The target is the sulfurtransferase TusA: MSMQVAKTLDLKGLSCPLPIVKTAQAIKELASGQLIEALATDPGSVADFNAWCRSTGNELVEQTEQDGVFRFVIRKK

The starting nanobody, numbered sequentially along its chain: QVQLVESGGGLVQTGGSLRLSCAASGRTSSIYAAGWFRQAPGKEREFVSSIILSLDILFYANSVKGRFTISRDNAKNTVYLQMNSLKAEDTAVYYCAARDIQEGSVAAARYYEYWGQGTQVTVSS

This is the structural model for those sequences.
């Protein structure tokens, strides 16, 4: 189950891969096990976030889409 | 302006390992990202792995998670793909790709401007 997110990033309007770059920078400030939420609109973000989580071991705990906004909730490893 | 040459492909048994190399020449200082794509007979080309070079941000397709590792050697202008625990499904022509353009998904082939000729990887039992 999702926990309270420690940080929310508004990445709407940004082109890939910039949403990943900014999330990778911000997640460094979190402690292991904390959640970061990223909101993006570039559809390429789905593939990029999934592929990035595979490389880092960060867990993609939620992925939803509503009204053209993709929401990713990621647990820091 | 950039030429990419793959090497290291070949025939290997299931469970084996291979390391692919992609040597870049020409105007390589402008390359933003590099990666690997593969195409099996009768199938669409698919994303395997990529790296944003200046940031060392790595990306892997689900199908290769935990088995393949992308890396680079800046001194040699070379990107590698270490392939372990190979399966029959990994049989494909593997293409190295690179791009100067910074915008666009790193997993989408259409955003890569430079392509190698491909190297065949065949996994047999």
């Amino acid at each position: 189950m999702s926990m309270q997110v420690a940080k929310t990033l508004d990445l709407k309007g940004l082109s890939c891969p910039l949403p990943i770059v900014k999330t990778a920078q911000a997640i460094k400030e979190l402690a292991s096990g904390q959640l970061i939420e990223a909101l993006a609109t570039d559809p390429g973000s789905v593939a990029d976030f999934n592929a990035w989580c595979r490389s880092t071991g960060n867990e993609l705990v939620e992925q939803t889409e509503q009204d053209g906004v993709f929401r990713f909730v990621i647990r820091k490893k | 302006q950039v030429q990419l040459v793959e090497s290291g492909g070949g025939l290997v048994q299931t469970g084996g390992s291979l390391r692919l190399s992609c040597a870049a020449s020409g105007r390589t200082s402008s390359i933003y990202a590099a990666g690997w794509f593969r195409q099996a007979p009768g199938k669409e080309r698919e994303f395997v792995s990529s790296i944003i070079l200046s940031l060392d941000i790595l990306f892997y397709a689900n199908s290769v998670k935990g088995r393949f590792t992308i890396s680079r050697d800046n001194a040699k202008n070379t990107v590698y793909l270490q392939m372990n625990s190979l399966k029959a499904e990994d049989t494909a022509v593997y293409y190295c790709a690179a791009r100067d353009i910074q915008e666009g998904s790193v997993a989408a082939a259409r955003y890569y401007e430079y392509w190698g000729q491909g190297t065949q990887v065949t996994v047999s039992s």

All structures and binding effects described here are computed, not measured.

Q: What does V106F do in the binder's CDR3?

A: Predicted binding is far weaker. V106 rests against target P17 while its backbone hydrogen-bonds to target D48. With phenylalanine, no reliable pose emerges, perhaps because the ring is too large to preserve that fit. Valine stays.

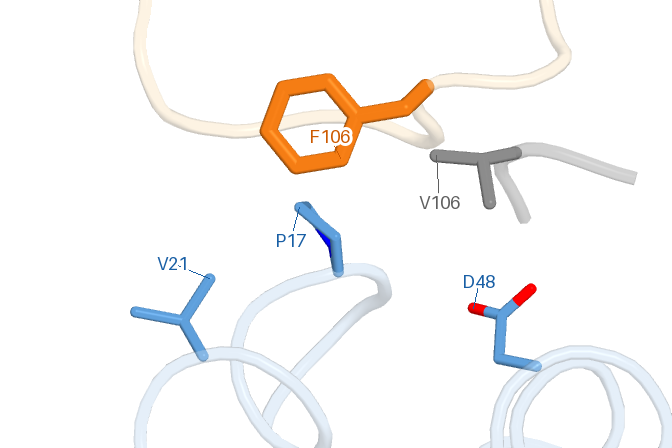
V106F near target P17, V21 and D48, with the old side chain gray, the new one orange and target residues blue. These views use one predicted model apiece and draw its polar contacts as dashes; the text goes by what most predictions agree on, which may be fewer bonds.

Q: How does S105F fare next door?

A: It makes predicted binding much weaker and is dropped. Binder S105 hydrogen-bonds to target D48, and the mutant has no dependable pose. Trading a small hydroxyl for a bulky ring probably costs the bond and crowds the site.

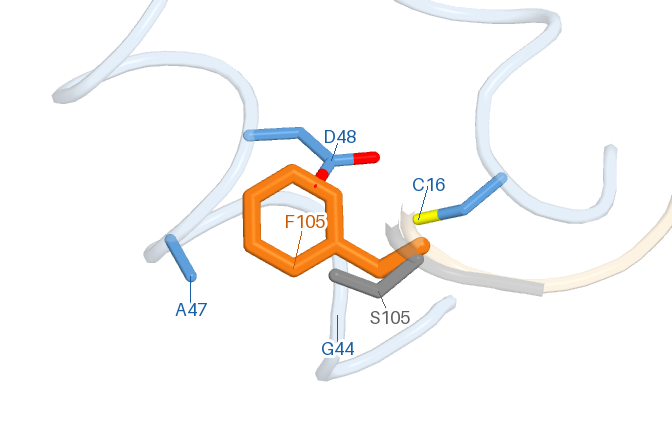
S105F laid onto the earlier pose, beside target C16, G44, A47 and D48.

Q: What comes of I57G+F59L+R99A?

A: Predicted binding is far weaker, so the starting design stands. Binder I57 contacts target V21, F59 lies against target I20, D48, A51 and W52, and R99 grazes target P17. Shrinking all three leaves the pose uncertain, plausibly through lost hydrophobic packing.

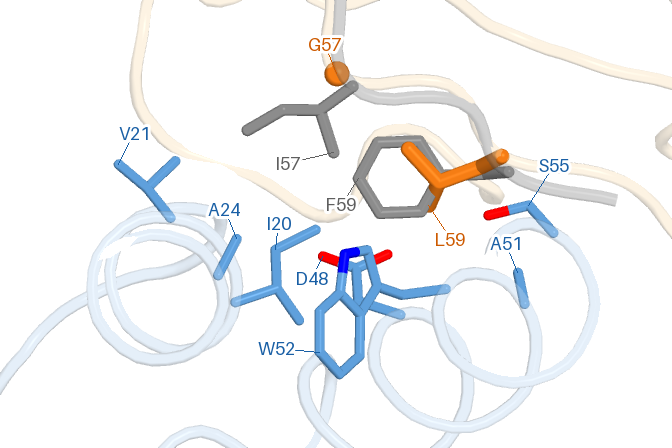
F59L and I57G among target I20, V21, D48, A51 and W52.

Q: And Y32R+I57L?

A: Predicted binding is stronger, making this the best design so far. In CDR1, Y32 touches target P17, whereas R32 finds no lasting partner. In CDR2, L57 keeps the contact with target V21 and also reaches A24. Leucine's shape may suit this nonpolar helix face better, though the step does not separate the two mutations.

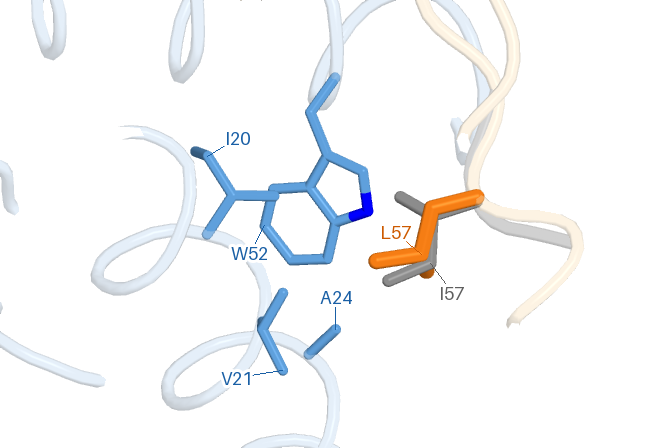
I57L beside target I20, V21, A24 and W52.

Q: What happens with L57N+F59M?

A: The pair gives much weaker predicted binding and is discarded. Binder L57 covers target V21 and A24, and F59 covers target I20, A51 and W52. The mutant cannot be placed with confidence. A polar amide and a flexible chain may be poor substitutes on this hydrophobic patch.

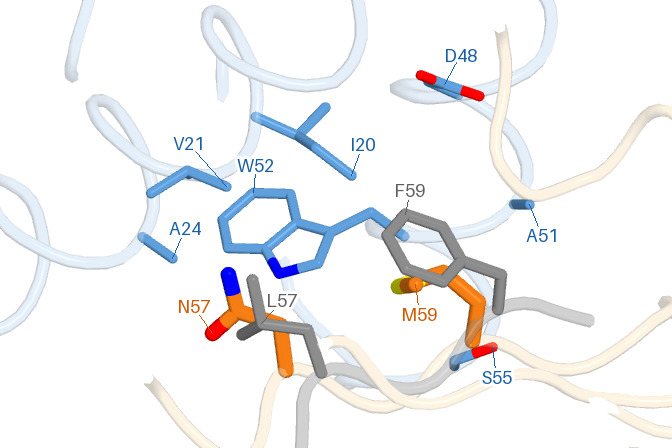
L57N and F59M with target I20, V21, A24, A51 and W52.

Q: How does L57I+L58M compare with the best design so far?

A: Its predicted binding is weaker, so both leucines remain. I57 touches target V21 but loses A24, while M58 retains the backbone hydrogen bond to target S55. Nearby, binder F59 gains contact with target D48, and binder Y60 stops packing against target R54. This fits a preference for leucine at 57, although L58M may also contribute.

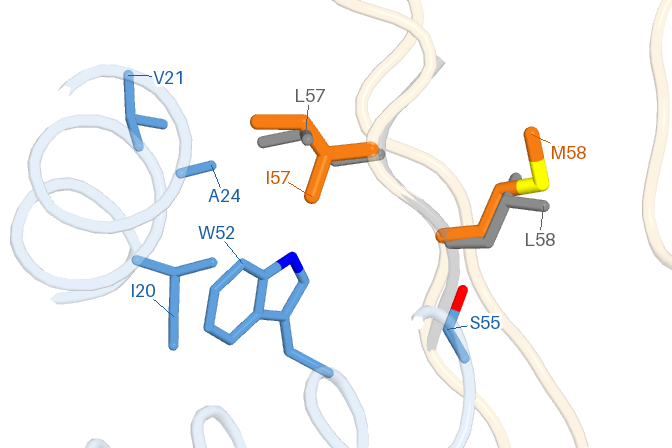
L57I and L58M near target V21, A24 and S55.

Q: What does L58R do alone?

A: Predicted binding becomes far weaker, and leucine is retained. Both residues make the same backbone hydrogen bond to target S55, so the contacts do not explain the loss.

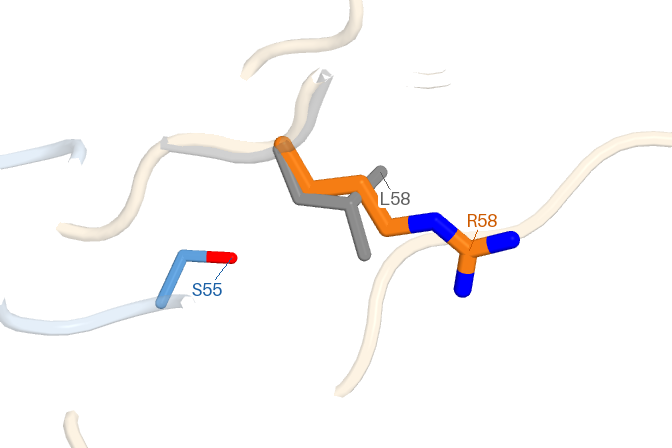
L58R next to target S55.

Q: What about I52V+G104F?

A: Much weaker predicted binding rules out the pair. Binder I52 leans on target P17, and G104 forms a backbone-to-backbone hydrogen bond with target C16. The mutant has no convincing pose. Glycine may permit a close approach that phenylalanine blocks, but I52V could share the blame.

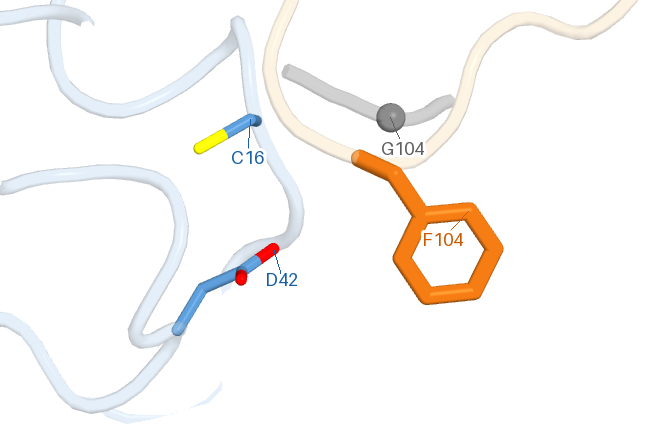
G104F with target C16 and D42.

Q: Where does L58N+R99T+S105D lead?

A: To far weaker predicted binding, so none is kept. Beforehand, binder L58 bonds through its backbone to target S55, R99 skims target P17, and S105 touches target G44 and hydrogen-bonds to D48. Afterward, the pose is unresolved. Repulsion between the new aspartate and target D48 is one possible cause.

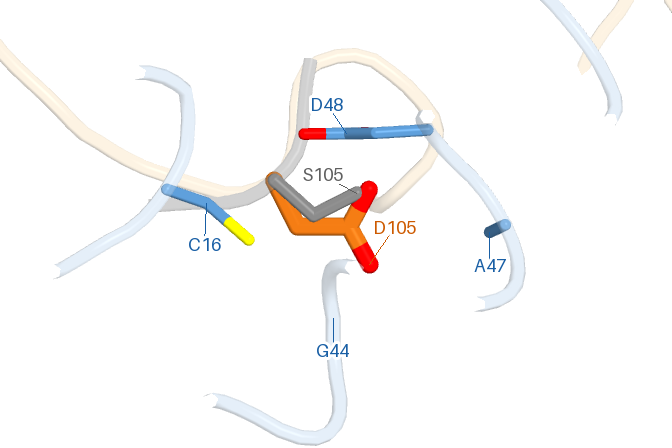
S105D laid onto the earlier pose, near target C16, G44, A47 and D48.

Q: What is the effect of L55Y in CDR2?

A: This mutation makes predicted binding stronger and is carried forward. Like leucine, Y55 sits against target V21, and binder F59 regains contact with target D48. The broader ring may cover the valine more effectively.

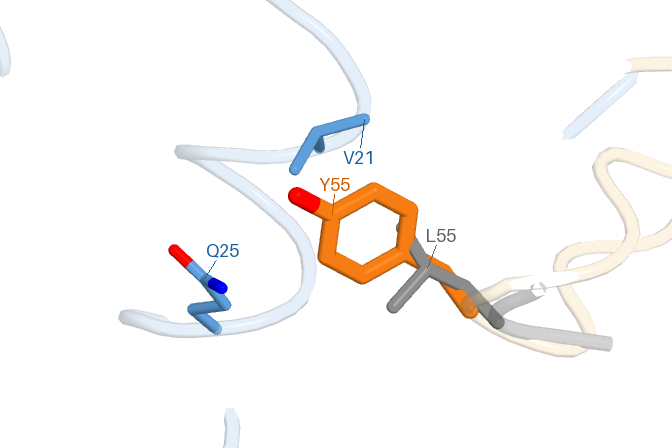
L55Y beside target V21 and Q25.

Q: How does the design respond to L58S+F59W?

A: Predicted binding is far weaker, and the step is rejected. The L58 backbone bonds to target S55, and F59 nestles among target I20, D48, A51 and W52, but the mutant lacks a trustworthy pose. Tryptophan may be too large here, though losing L58 could also account for the result.

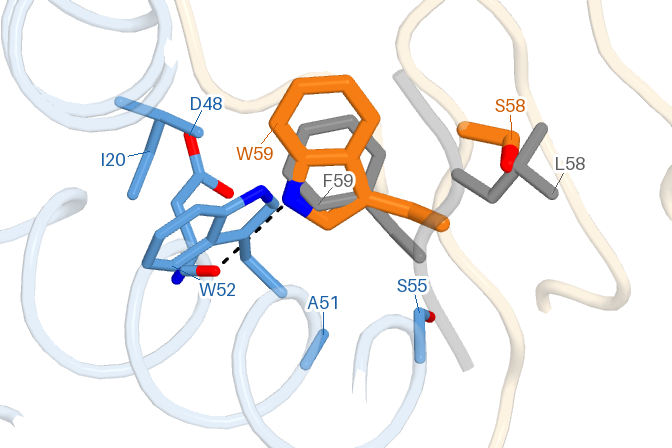
L58S and F59W with target I20, D48, A51, W52 and S55.

Q: What follows from R32F+E103Y+A107V?

A: Predicted binding is about the same, so the best design so far stands. F32 restores a contact with target P17, and V107 presses against target A47, which alanine only brushes. Meanwhile, Y103 has a looser contact with target S15 than glutamate does, and binder F59 loses target D48. Gains and losses may cancel.

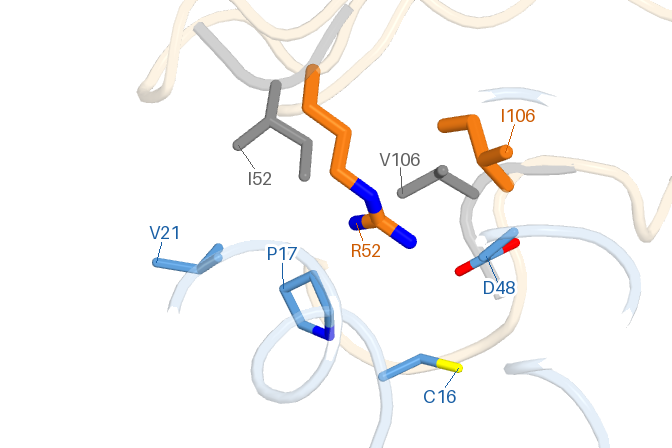
A107V near target A47, D48 and A51.

Q: What does I52R+V106I do to that same design?

A: It leaves predicted binding much weaker and is set aside. Binder I52 and V106 both meet target P17, and the V106 backbone bonds to target D48. No clear pose is found for the mutant, suggesting that added charge or bulk fits poorly around the proline.

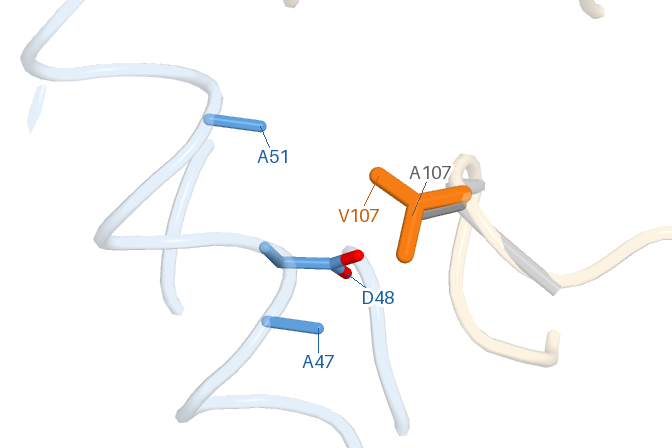
I52R and V106I around target C16, P17, V21 and D48.

Q: How does Y55F+F59S+S105D turn out?

A: Predicted binding is far weaker, and all three are dropped. Binder Y55 contacts target V21, F59 fills the patch around target W52, and S105 meets target G44 and D48. The mutant's placement is uncertain. Removing the ring at 59 and putting an acid near target D48 are both plausible causes.

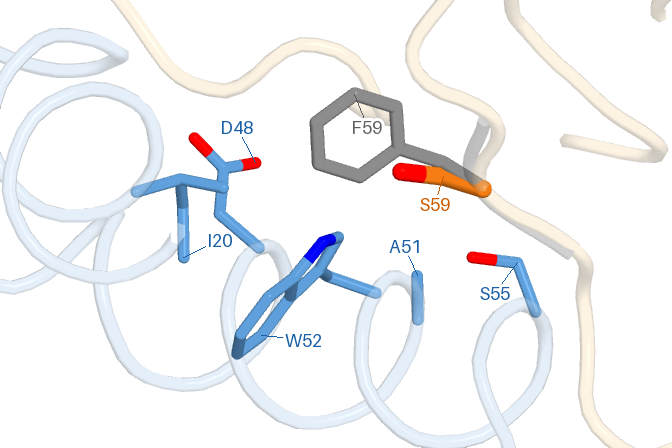
F59S laid onto the earlier pose, among target I20, D48, A51, W52 and S55.

Q: What does I52L+Q102K+E103A bring?

A: Stronger predicted binding, so all three are kept. L52 maintains the packing against target P17, and K102, like glutamine, only grazes target C16 and P17. A103 has less contact with target S15 than glutamate does, and binder F59 loses target D48. These contacts neither explain the gain nor single out a mutation.

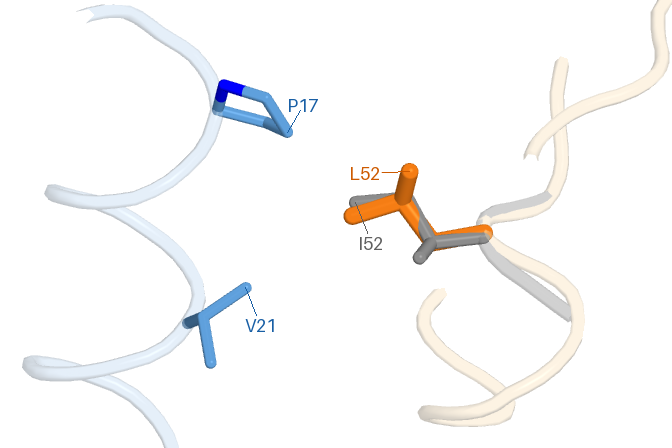
I52L beside target P17 and V21.

Q: What happens with Y55H+L58A+A107Y?

A: Predicted binding is much weaker, and the step is not adopted. H55 still touches target V21. Where A107 only brushes the target, Y107 contacts its I20, D48 and A51 and hydrogen-bonds to its W52 backbone. Binder K65 also gains target S55. However, A58 loses the bond to target S55, F59 loses target A51, and Y60 loses its backbone bonds to target A51 and R54. The new tyrosine may wedge this stretch away, though it is not tested alone.

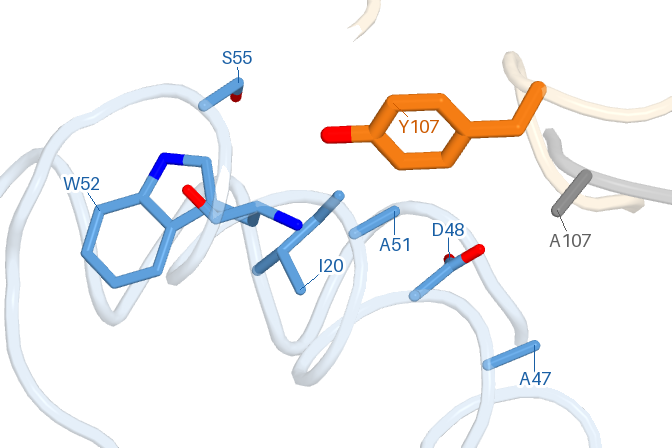
A107Y among target I20, D48, A51 and W52.

The best design overall carries Y32R+I52L+L55Y+I57L+Q102K+E103A, with a confidently modelled interface and far stronger predicted binding than the start. Its sequence is: QVQLVESGGGLVQTGGSLRLSCAASGRTSSIRAAGWFRQAPGKEREFVSSILLSYDLLFYANSVKGRFTISRDNAKNTVYLQMNSLKAEDTAVYYCAARDIKAGSVAAARYYEYWGQGTQVTVSS

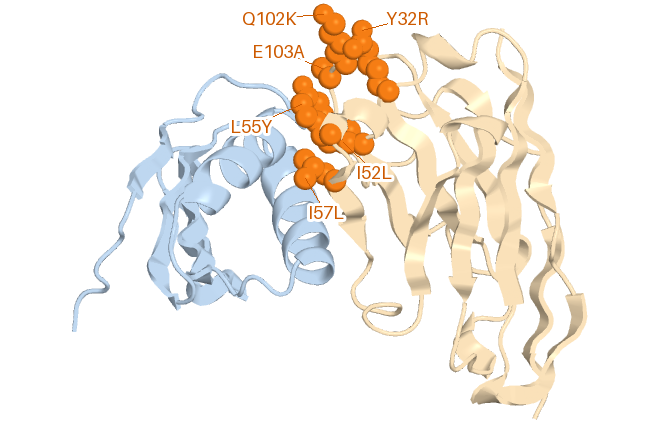
The final complex, with the target pale blue, the binder pale orange and side chains that differ from the start as orange spheres.

Against TusA, the predictions favor a hydrophobic CDR2 face: an aliphatic residue at 52 against target P17, tyrosine at 55 over target V21, leucine at 57 spanning target V21 and A24, and phenylalanine at 59 among target I20, A51 and W52. Of the retained mutations, only L55Y is tested alone. Beside this face, the favored designs keep L58 and framework Y60, whose backbones bond to target S55, A51 and R54, while binder N62 and K65 also lean on R54.

In CDR3, the predictions favor compact residues: G104 bonding to the backbone of target C16, S105 bonding to target D48, and V106 meeting both target P17 and D48. They argue against phenylalanine at 105 or 106 and arginine at 58. With less certainty, since these mutations come in groups, they also discourage replacing F59 or G104, placing an acid near target D48, or adding bulk at 107 at the expense of existing backbone hydrogen bonds.